# Heavy- and light-chain mutations at a helical surface of 5-carboxymethyl-2-hydroxymuconate isomerase

## The target surface

The antibody covered a mostly helical face of 5-carboxymethyl-2-hydroxymuconate isomerase from Rhodobacterales, formed by two helical stretches and one loop proline. The target sequence used may be a single domain of the protein. The binder was an antibody variable fragment, with one heavy and one light variable domain. Both the structures and the outcomes below were computed, not measured: each change in binding reflects how a structure prediction model rated that variant's interface.

Target sequence: MPHATLSYSADLDIDAPALLQEIEEILNAHDPGAGPCKGRAYPAQEFLHTHVLIRISALSKPHRDAAFTAALLSDLEMRIKARLSQACYFTLAIDYSGPNYVTNRFTPEA

Starting heavy and light chains: VH: EVQLLESGGRLVQPGGSLTLSCAASGFTLNNGVMSWLRQAPGKGLEWVSGINLSNGVTYYAASVKGRFTISRDNSKNTLYLQMNSLTADDTAVYYCAKIGVTPETAYGFAYWGQGTLVTVSS VL: DIQMTQSPSTLSASVGDRVNITCRASQSINSYLAWYQQKPGKAPKFLMYKASNLQTGVPSRFSGSGSGTEFTLTISSLQPDDFATYYCQHAGIAGTTFGQGTKVEIK

In silico complex, binder last:
């Protein structure tokens, strides 16, 4: 169920598709069962302060404990920052969803 | 230029304690991960401990957890490893190393010190 | 923890030989594998990142391949400077592990 949202001030030169792909690769390296991480990017033309905000949502699972999450955040931080060439405020967060969700791969009926 | 210089390695008795230092220059201790690694004589590399410099979160190998403490002093630009309850299995050259935040440095230990020898003689 | 297994443990070769060193991970690590070169009495040198990307200053005779669980370091034409021990590493922040090493010796 993972999703990634990349929000950033438009004065940043970010290769958003490549960064979103890296986020998926890092997540799957830490958790092979996570599956696809659906990503989208929002460059903000109107903004205050040069910044990037990255939010990753995933399902709460017993193996996604504090130690797992800390290690994942550290890898994500380092490798996302490696793709940023300009000084900016940086925020990265992982949010775990509780039981109130529906997720699947939808195929329209013929 | 990034440089790392370990010190403090010496001969200690089993059960003893020792603090290793790693003086850093060419960067500040505010981004990346710094780690201690070791290599027993004639053996391979073993990761020992790490610290995320952005948030201070620490990590330990199972073989040292509870006995070793990684820390830093940003005012001295220095990383430390406090080692307690030492045994012969802890005899090794200890390296300080860094993972950075650039394409070439974020995917492995890009910077290494020269190493400092710790000998635990029983 | 992810176990990293290198083969061979020792490799005897002559200058000019093509050599291959294999590294296997106990579970998929995608392409997050690093290679290091170490000479006696020296710290390891970071050689390659993300399985196939050379560090600055590493000669083009070095190449890397693989993803998932199986990786190969290739030296296309071995030079005197290449006699060393090579380590692979599952490149992570916590619980990172190294292969046991492959010593490349002169035949």
């Amino acid at each position: 169920m993972p999703h990634a949202t990349l929000s950033y001030s438009a004065d940043l030169d970010i290769d958003a598709p490549a960064l979103l792909q890296e986020i998926e690769e890092i997540l799957n390296a830490h958790d092979p069962g996570a599956g696809p991480c659906k990503g989208r990017a929002y460059p903000a033309q109107e903004f205050l302060h040069t910044h990037v905000l990255i939010r990753i949502s995933a399902l709460s699972k017993p193996h996604r404990d504090a130690a797992f999450t800390a290690a994942l955040l550290s890898d994500l931080e380092m490798r996302i920052k490696a793709r940023l060439s300009q000084a900016c405020y940086f925020t990265l967060a992982i949010d775990y969803s509780g039981p109130n969700y529906v997720t699947n791969r939808f195929t329209p009926e013929a | 230029e990034v440089q790392l210089l370990e010190s403090g390695g010496r001969l200690v008795q089993p059960g003893g304690s020792l603090t290793l230092s790693c003086a850093a220059s060419g960067f500040t201790l505010n981004n990346g991960v710094m780690s201690w690694l070791r290599q027993a004589p004639g053996k391979g590399l073993e990761w020992v401990s790490g610290i995320n410099l952005s948030n201070g979160v620490t990590y330990y190998a199972a073989s040292v957890k509870g006995r070793f403490t990684i820390s830093r002093d940003n005012s001295k630009n220095t990383l430390y490893l406090q080692m307690n309850s030492l045994t012969a299995d802890d005899t090794a050259v200890y390296y300080c190393a860094k993972i950075g935040v650039t394409p070439e440095t974020a995917y492995g230990f890009a910077y290494w010190g020269q190493g400092t020898l710790v000998t635990v003689s029983s | 923890d992810i176990q990293m297994t290198q083969s061979p443990s020792t490799l005897s070769a002559s200058v000019g030989d093509r050599v291959n060193i294999t590294c296997r991970a106990s579970q998929s690590i995608n392409s997050y594998l690093a290679w290091y070169q170490q000479k006696p009495g020296k710290a390891p040198k970071f050689l390659m990142y993300k399985a196939s990307n050379l560090q600055t200053g590493v000669p083009s005779r070095f190449s890397g391949s693989g993803s998932g669980t199986e990786f190969t370091l290739t030296i296309s034409s071995l030079q005197p400077d290449d006699f060393a021990t090579y380590y692979c590493q599952h490149a992570g922040i916590a619980g990172t592990t190294f292969g046991q090493g492959t010593k490349v010796e002169i035949k």

Residues are numbered sequentially along each chain. The first target stretch ran from Glu22 to His30, with Pro32 in the loop beyond it; the second ran from Ala70 to Arg83. The surface mixed small nonpolar patches (Ala29, Ala70, Ala71, Ala82) and the larger Met78 with many charges: Glu22, Glu25, Asp75 and Glu77 were acidic, while Arg79, Lys81 and Arg83 were basic. In the starting model, the heavy chain lay mainly over the second stretch, and the light chain bridged the two.

## Heavy-chain loops over Met78 and the Ala70 patch

The first step was heavy Ala106 to Val, in CDR-H3. The alanine had packed against target Met78 and Arg79. The mutation was predicted to be neutral, so the starting design remained the working design. Val106 kept both contacts and also reached target Ala82, while heavy Val101 lost its packing on Met78 and Lys81. Gains and losses may simply have offset each other.

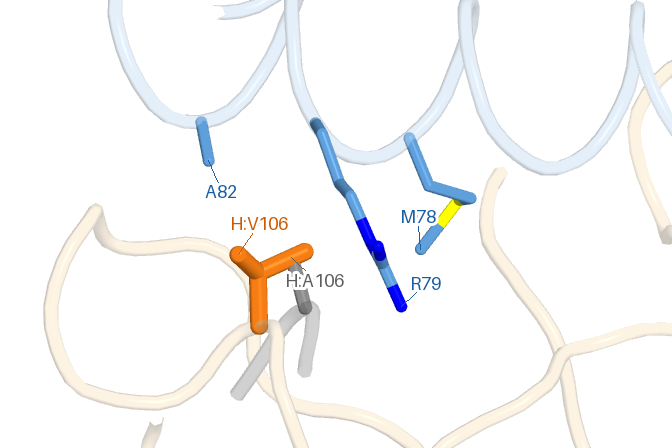
Heavy Ala106 to Val near target Met78, Arg79 and Ala82, with the old side chain in gray, the new one in orange and target residues in blue. The close-ups each come from a single predicted structure, whose polar contacts are dashed; the text follows the consensus of the predictions, so the two can differ.

The next step was heavy Tyr59 to Glu, in CDR-H2. Tyr59 had packed on target Ala70 and Ala71 and had hydrogen bonded to the Ala70 backbone and to Ser74. The mutant was predicted to bind worse, and it was not carried forward. Glu59 merely skimmed Ala67, Ala70 and Ala71, and the hydrogen bonds were gone. A charged side chain was probably a poor match for these small nonpolar residues.

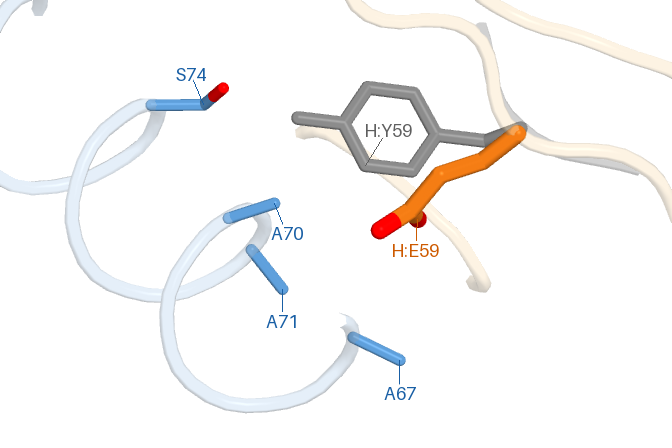
Heavy Tyr59 to Glu near target Ala67, Ala70, Ala71 and Ser74.

Two heavy-chain mutations were then made together: Val33 to Tyr in CDR-H1 and, again, Ala106 to Val. Val33 had packed on target Met78, and Ala106 on Met78 and Arg79. With both in place, the modelled interface improved, and the pair became the working design. Tyr33 still packed on Met78, and Val106 again touched Met78, Arg79 and Ala82. Because Ala106 to Val had been neutral alone, the predicted gain pointed to Tyr33, or to the two acting together. A larger, aromatic side chain probably covered Met78 better than valine had.

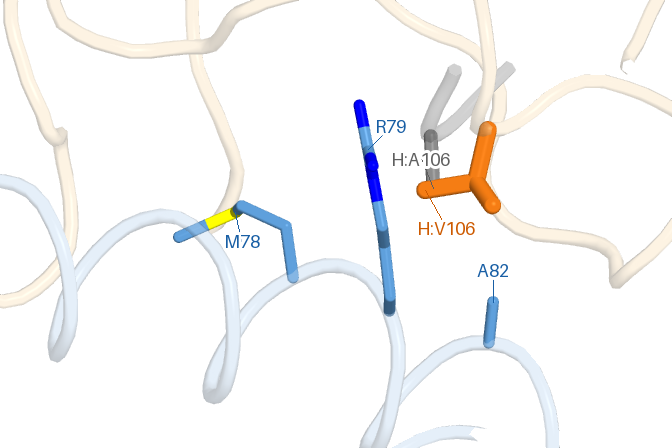
Heavy Ala106 to Val, from the step that also changed Val33 to Tyr, near target Met78, Arg79 and Ala82.

## CDR-L1 and the middle of CDR-H3

Light Asn30 to Ile tested CDR-L1, where the asparagine packed on target Ala29 in the working design. The predicted effect was neutral, and Asn30 was retained. Ile30 kept the contact with Ala29 and added one with Asn28, but light Tyr32 lost a hydrogen bond to the backbone of target Ile26. Nonpolar contact seemed acceptable here without being an advantage.

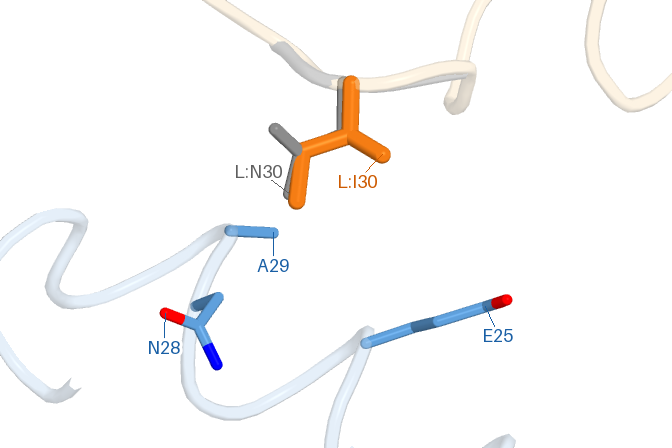
Light Asn30 to Ile near target Glu25, Asn28 and Ala29.

In the following step, heavy Val101 to Ala shortened a CDR-H3 side chain that came only marginally close to target Ala82. No meaningful change in binding was predicted, and the working design stood. Ala101 sat at the same slight distance from Ala82. The side chain had little contact to lose, which probably explains the tolerance.

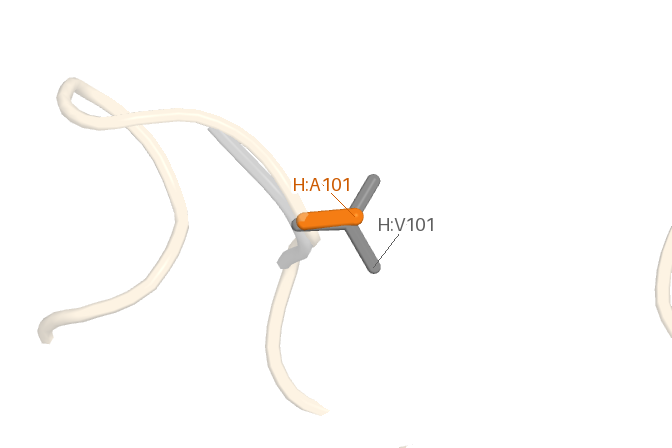
Heavy Val101 to Ala, with no target residue close enough to be drawn.

## CDR-H1 and CDR-H2 along the second helical stretch

Heavy Tyr33 to Trp enlarged the aromatic side chain resting on target Met78. The modelled interface neither improved nor deteriorated appreciably, so Tyr33 stayed. Trp33 touched Ser74 as well as Met78, but heavy Tyr59 lost its hydrogen bond to Ser74, and heavy Ile99 no longer packed on Met78. The extra bulk may have gained contact in one place at the expense of its neighbors.

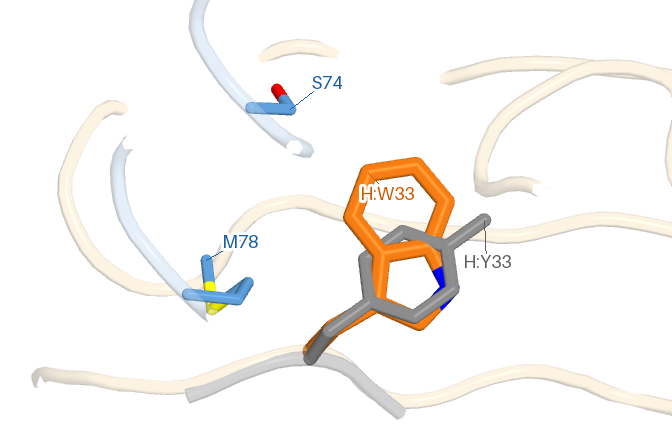
Heavy Tyr33 to Trp near target Ser74 and Met78.

The next step combined heavy Ser54 to Asp in CDR-H2 with light Ile93 to Val in CDR-L3. Ser54 had hydrogen bonded to target Glu77; Ile93 had packed on Ser74, Asp75 and Met78. Together they were predicted to be neutral, and neither was carried forward. Asp54 formed a salt bridge with target Lys81 but also lay near the like-charged Glu77, and heavy Asn31 lost its hydrogen bond to Lys81. Val93 kept its packing on Ser74 and Asp75 but not on Met78. Attraction to Lys81 may have balanced repulsion from Glu77.

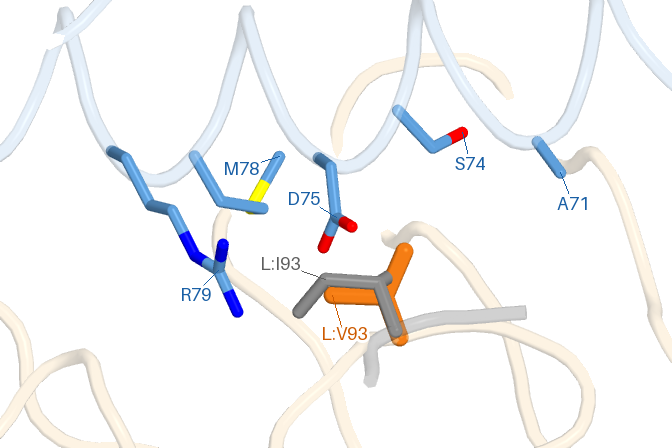
Light Ile93 to Val near target Ala71, Ser74, Asp75, Met78 and Arg79.

Another pair introduced acids in both chains: heavy Asn52 to Glu in CDR-H2 and light Ala91 to Asp in CDR-L3. Asn52 had hydrogen bonded to target Ser74 and Glu77, while the backbone of Ala91 had hydrogen bonded to Arg79. This variant was predicted to bind far worse, and the working design was unchanged. Glu52 packed on Ser74 but placed its negative charge near Glu77. Asp91 kept the backbone hydrogen bond and even added a salt bridge with Arg79. Repulsion between Glu52 and Glu77 is a plausible cause, although the two mutations were never separated.

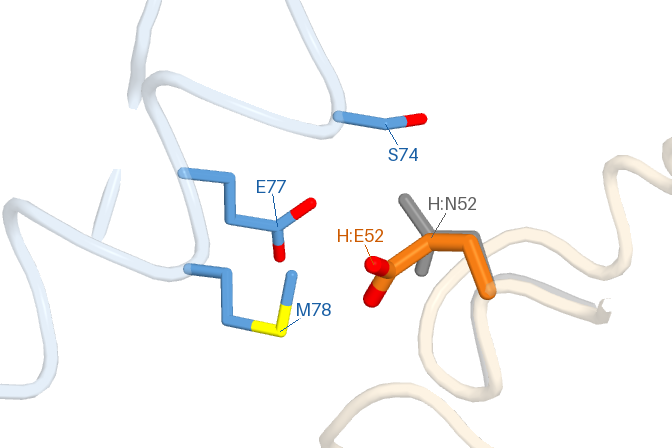
Heavy Asn52 to Glu near target Ser74, Glu77 and Met78.

## Heavy position 59 and its surroundings

Heavy Tyr59 to Phe removed only a hydroxyl group. In the working design, Tyr59 had hydrogen bonded to the backbone of target Ala70 and to Ser74, and had packed on Ala71. The mutation was predicted to be beneficial, and Phe59 entered the working design. Those hydrogen bonds disappeared, but the ring now packed on Ala70, Ala71 and Ser74. A fully nonpolar aromatic side chain probably suited the alanine patch better, in keeping with the poor prediction for glutamate there.

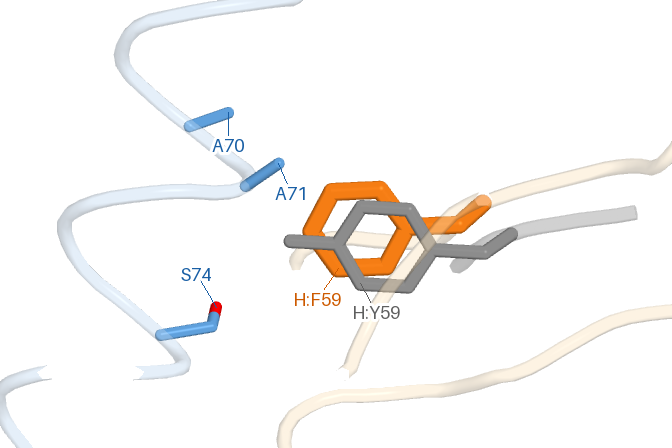
Heavy Tyr59 to Phe near target Ala70, Ala71 and Ser74.

Two larger aromatic side chains came next: heavy Pro103 to Tyr in CDR-H3 and light Ala94 to Phe in CDR-L3. Pro103 had packed on target Ala82, and Ala94 on Ala71. The predicted effect was negative, and both original residues were kept. Tyr103 shifted its contact from Ala82 to Arg83; Phe94 still packed on Ala71, while heavy Phe59 lost its contact with Ser74. The added bulk may have fitted poorly, but the step does not show at which position.

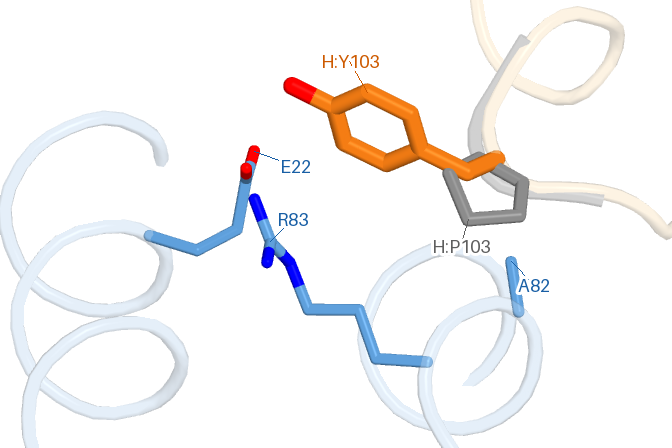
Heavy Pro103 to Tyr near target Glu22, Ala82 and Arg83.

Heavy Ser54 to His and heavy Phe59 to Thr were then tried together in CDR-H2. Ser54 had hydrogen bonded to target Glu77, and Phe59 had packed on Ala70, Ala71 and Ser74. The modelled interface deteriorated sharply, leaving the working design as it was. His54 hydrogen bonded to both Glu77 and Lys81, whereas Thr59 made no lasting contact with the target. The loss of the aromatic packing at 59 is the likelier reason, though the pair was not split.

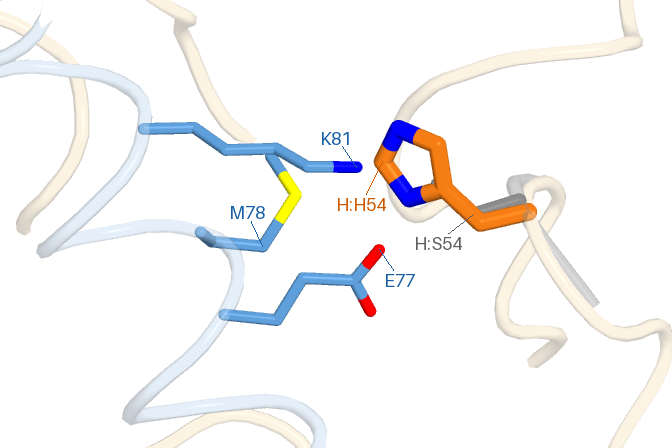
Heavy Ser54 to His near target Glu77, Met78 and Lys81.

## CDR-H3 position 107, the Ala82 contact and CDR-L3

The following step joined heavy Tyr107 to Val in CDR-H3 with light Ser28 to Pro in CDR-L1. Tyr107 had hydrogen bonded to target Glu22 and packed on Glu22 and Arg79; Ser28 had only grazed Ala29 and Pro32. The combination was predicted to be strongly deleterious and was dropped. Val107 was left with a marginal approach to Arg79, and Pro28 had no lasting contact. Valine offered nothing polar to these charged neighbors, which may account for much of the loss, but the mutations were not tested apart.

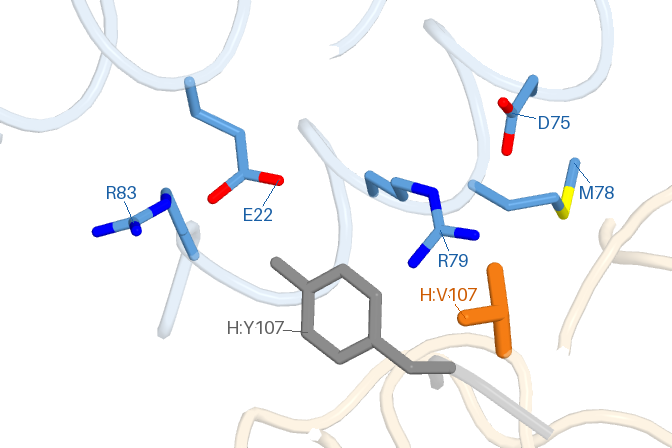
Heavy Tyr107 to Val near target Glu22, Asp75, Met78, Arg79 and Arg83.

Heavy Phe59 to Ile and heavy Pro103 to Asn formed another pair. Phe59 had covered target Ala70, Ala71 and Ser74, and Pro103 had packed on Ala82. The variant was predicted to bind much worse than the working design, which was kept. Ile59 retained the two alanines but not Ser74, and Asn103 lost steady contact with the target. Reduced nonpolar packing is a reasonable explanation, with the share of each mutation unknown.

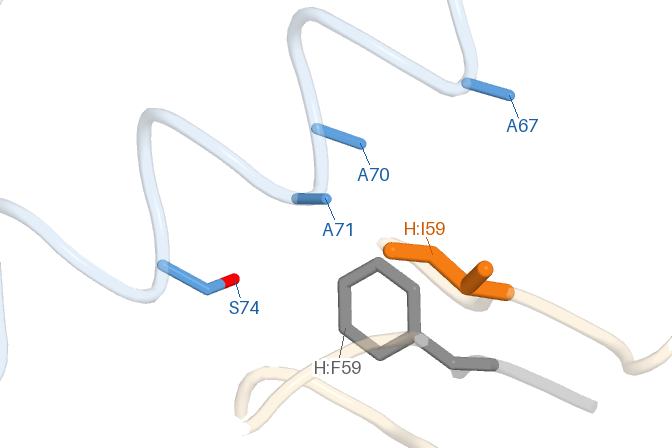
Heavy Phe59 to Ile near target Ala67, Ala70, Ala71 and Ser74.

Heavy Tyr107 to Asn was next paired with light Gly92 to Leu in CDR-L3. Tyr107 had touched target Glu22 and Arg79, as before, while Gly92 had only skirted Asp75 and Arg79. This pair was predicted to bind better, and both mutations joined the working design. Asn107 gave up Glu22 but hydrogen bonded to Arg79, and Leu92 packed on Ala29, His30 and Asp75. The leucine probably supplied contact that glycine, having no side chain, could not, but the pair shared the gain.

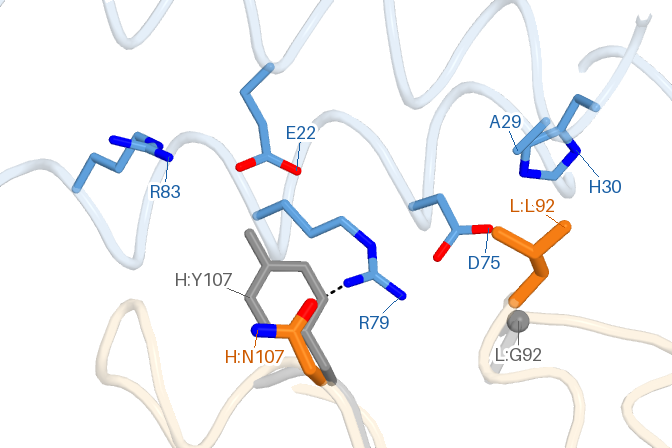
Light Gly92 to Leu and heavy Tyr107 to Asn near target Glu22, Ala29, His30, Asp75, Arg79 and Arg83.

## CDR-H1 and CDR-L1 at the edges

Heavy Asn31 to Glu and light Tyr32 to Ser were introduced together. Asn31 had hydrogen bonded to target Lys81; Tyr32 had hydrogen bonded to Glu22 and packed on Glu25, Ile26, Ala29 and Arg79. Overall, the predicted effect was neutral, and the working design did not change. Glu31 formed a salt bridge with Lys81, though close to the like-charged Glu77, and Ser32 came only slightly near Ala29. The contacts do not readily explain how so much lost tyrosine packing was tolerated.

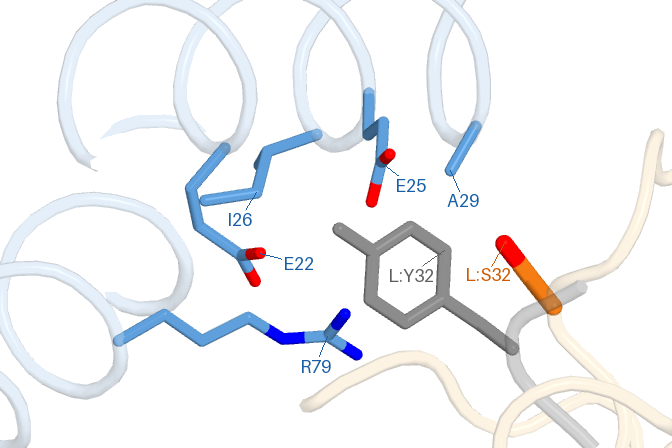
Light Tyr32 to Ser near target Glu22, Glu25, Ile26, Ala29 and Arg79.

Light Asn30 to Gly removed a side chain that, in this working design, hydrogen bonded to the backbone of target Glu25 and packed on Ala29. Even so, binding was predicted to be about the same, and Asn30 was kept. Gly30 made no lasting contact. The lost contacts would suggest a penalty, so they do not explain the result, but it agreed with the earlier tolerance of isoleucine.

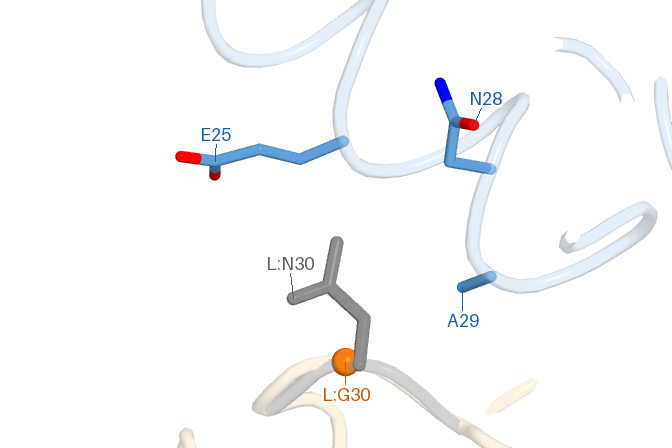
Light Asn30 to Gly near target Glu25, Asn28 and Ala29.

## The resulting interface

The best design overall was the working design that came out of the Asn107 and Leu92 step. It carried heavy Tyr33, Phe59, Val106 and Asn107 and light Leu92, and was predicted to bind far better than the starting design, with a confidently modelled interface.

Final heavy and light chains: VH: EVQLLESGGRLVQPGGSLTLSCAASGFTLNNGYMSWLRQAPGKGLEWVSGINLSNGVTFYAASVKGRFTISRDNSKNTLYLQMNSLTADDTAVYYCAKIGVTPETVNGFAYWGQGTLVTVSS VL: DIQMTQSPSTLSASVGDRVNITCRASQSINSYLAWYQQKPGKAPKFLMYKASNLQTGVPSRFSGSGSGTEFTLTISSLQPDDFATYYCQHALIAGTTFGQGTKVEIK

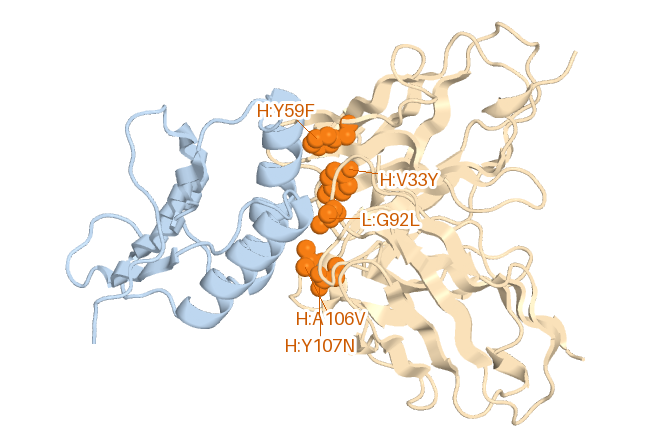
The whole final complex, with the target in pale blue, the binder in pale orange and the side chains that differ from the start as orange spheres.

## What this target wants from a binder

The predictions favored a nonpolar aromatic side chain at heavy 59, over target Ala70 and Ala71. Phenylalanine surpassed tyrosine, glutamate was worse, and threonine and isoleucine appeared only in poor pairs. At heavy 33, a large aromatic residue over Met78 was favored, with tyrosine and tryptophan about equal. Valine at heavy 106 was acceptable near Met78, Arg79 and Ala82.

Charged neighbors called for more care. Near Glu77, an added acid seemed tolerable at heavy 54 and 31, where it could also pair with Lys81; glutamate at heavy 52 had no such partner and belonged to a much poorer variant. At heavy 107, near Arg79, the evidence leaned toward asparagine and away from valine, and at light 92 toward leucine, all from paired mutations.

Proline at heavy 103 and alanine at light 94 seem worth keeping, though their replacements were never tested alone. Heavy 101 and light 30 tolerated change, so they look like poor places to seek large predicted gains.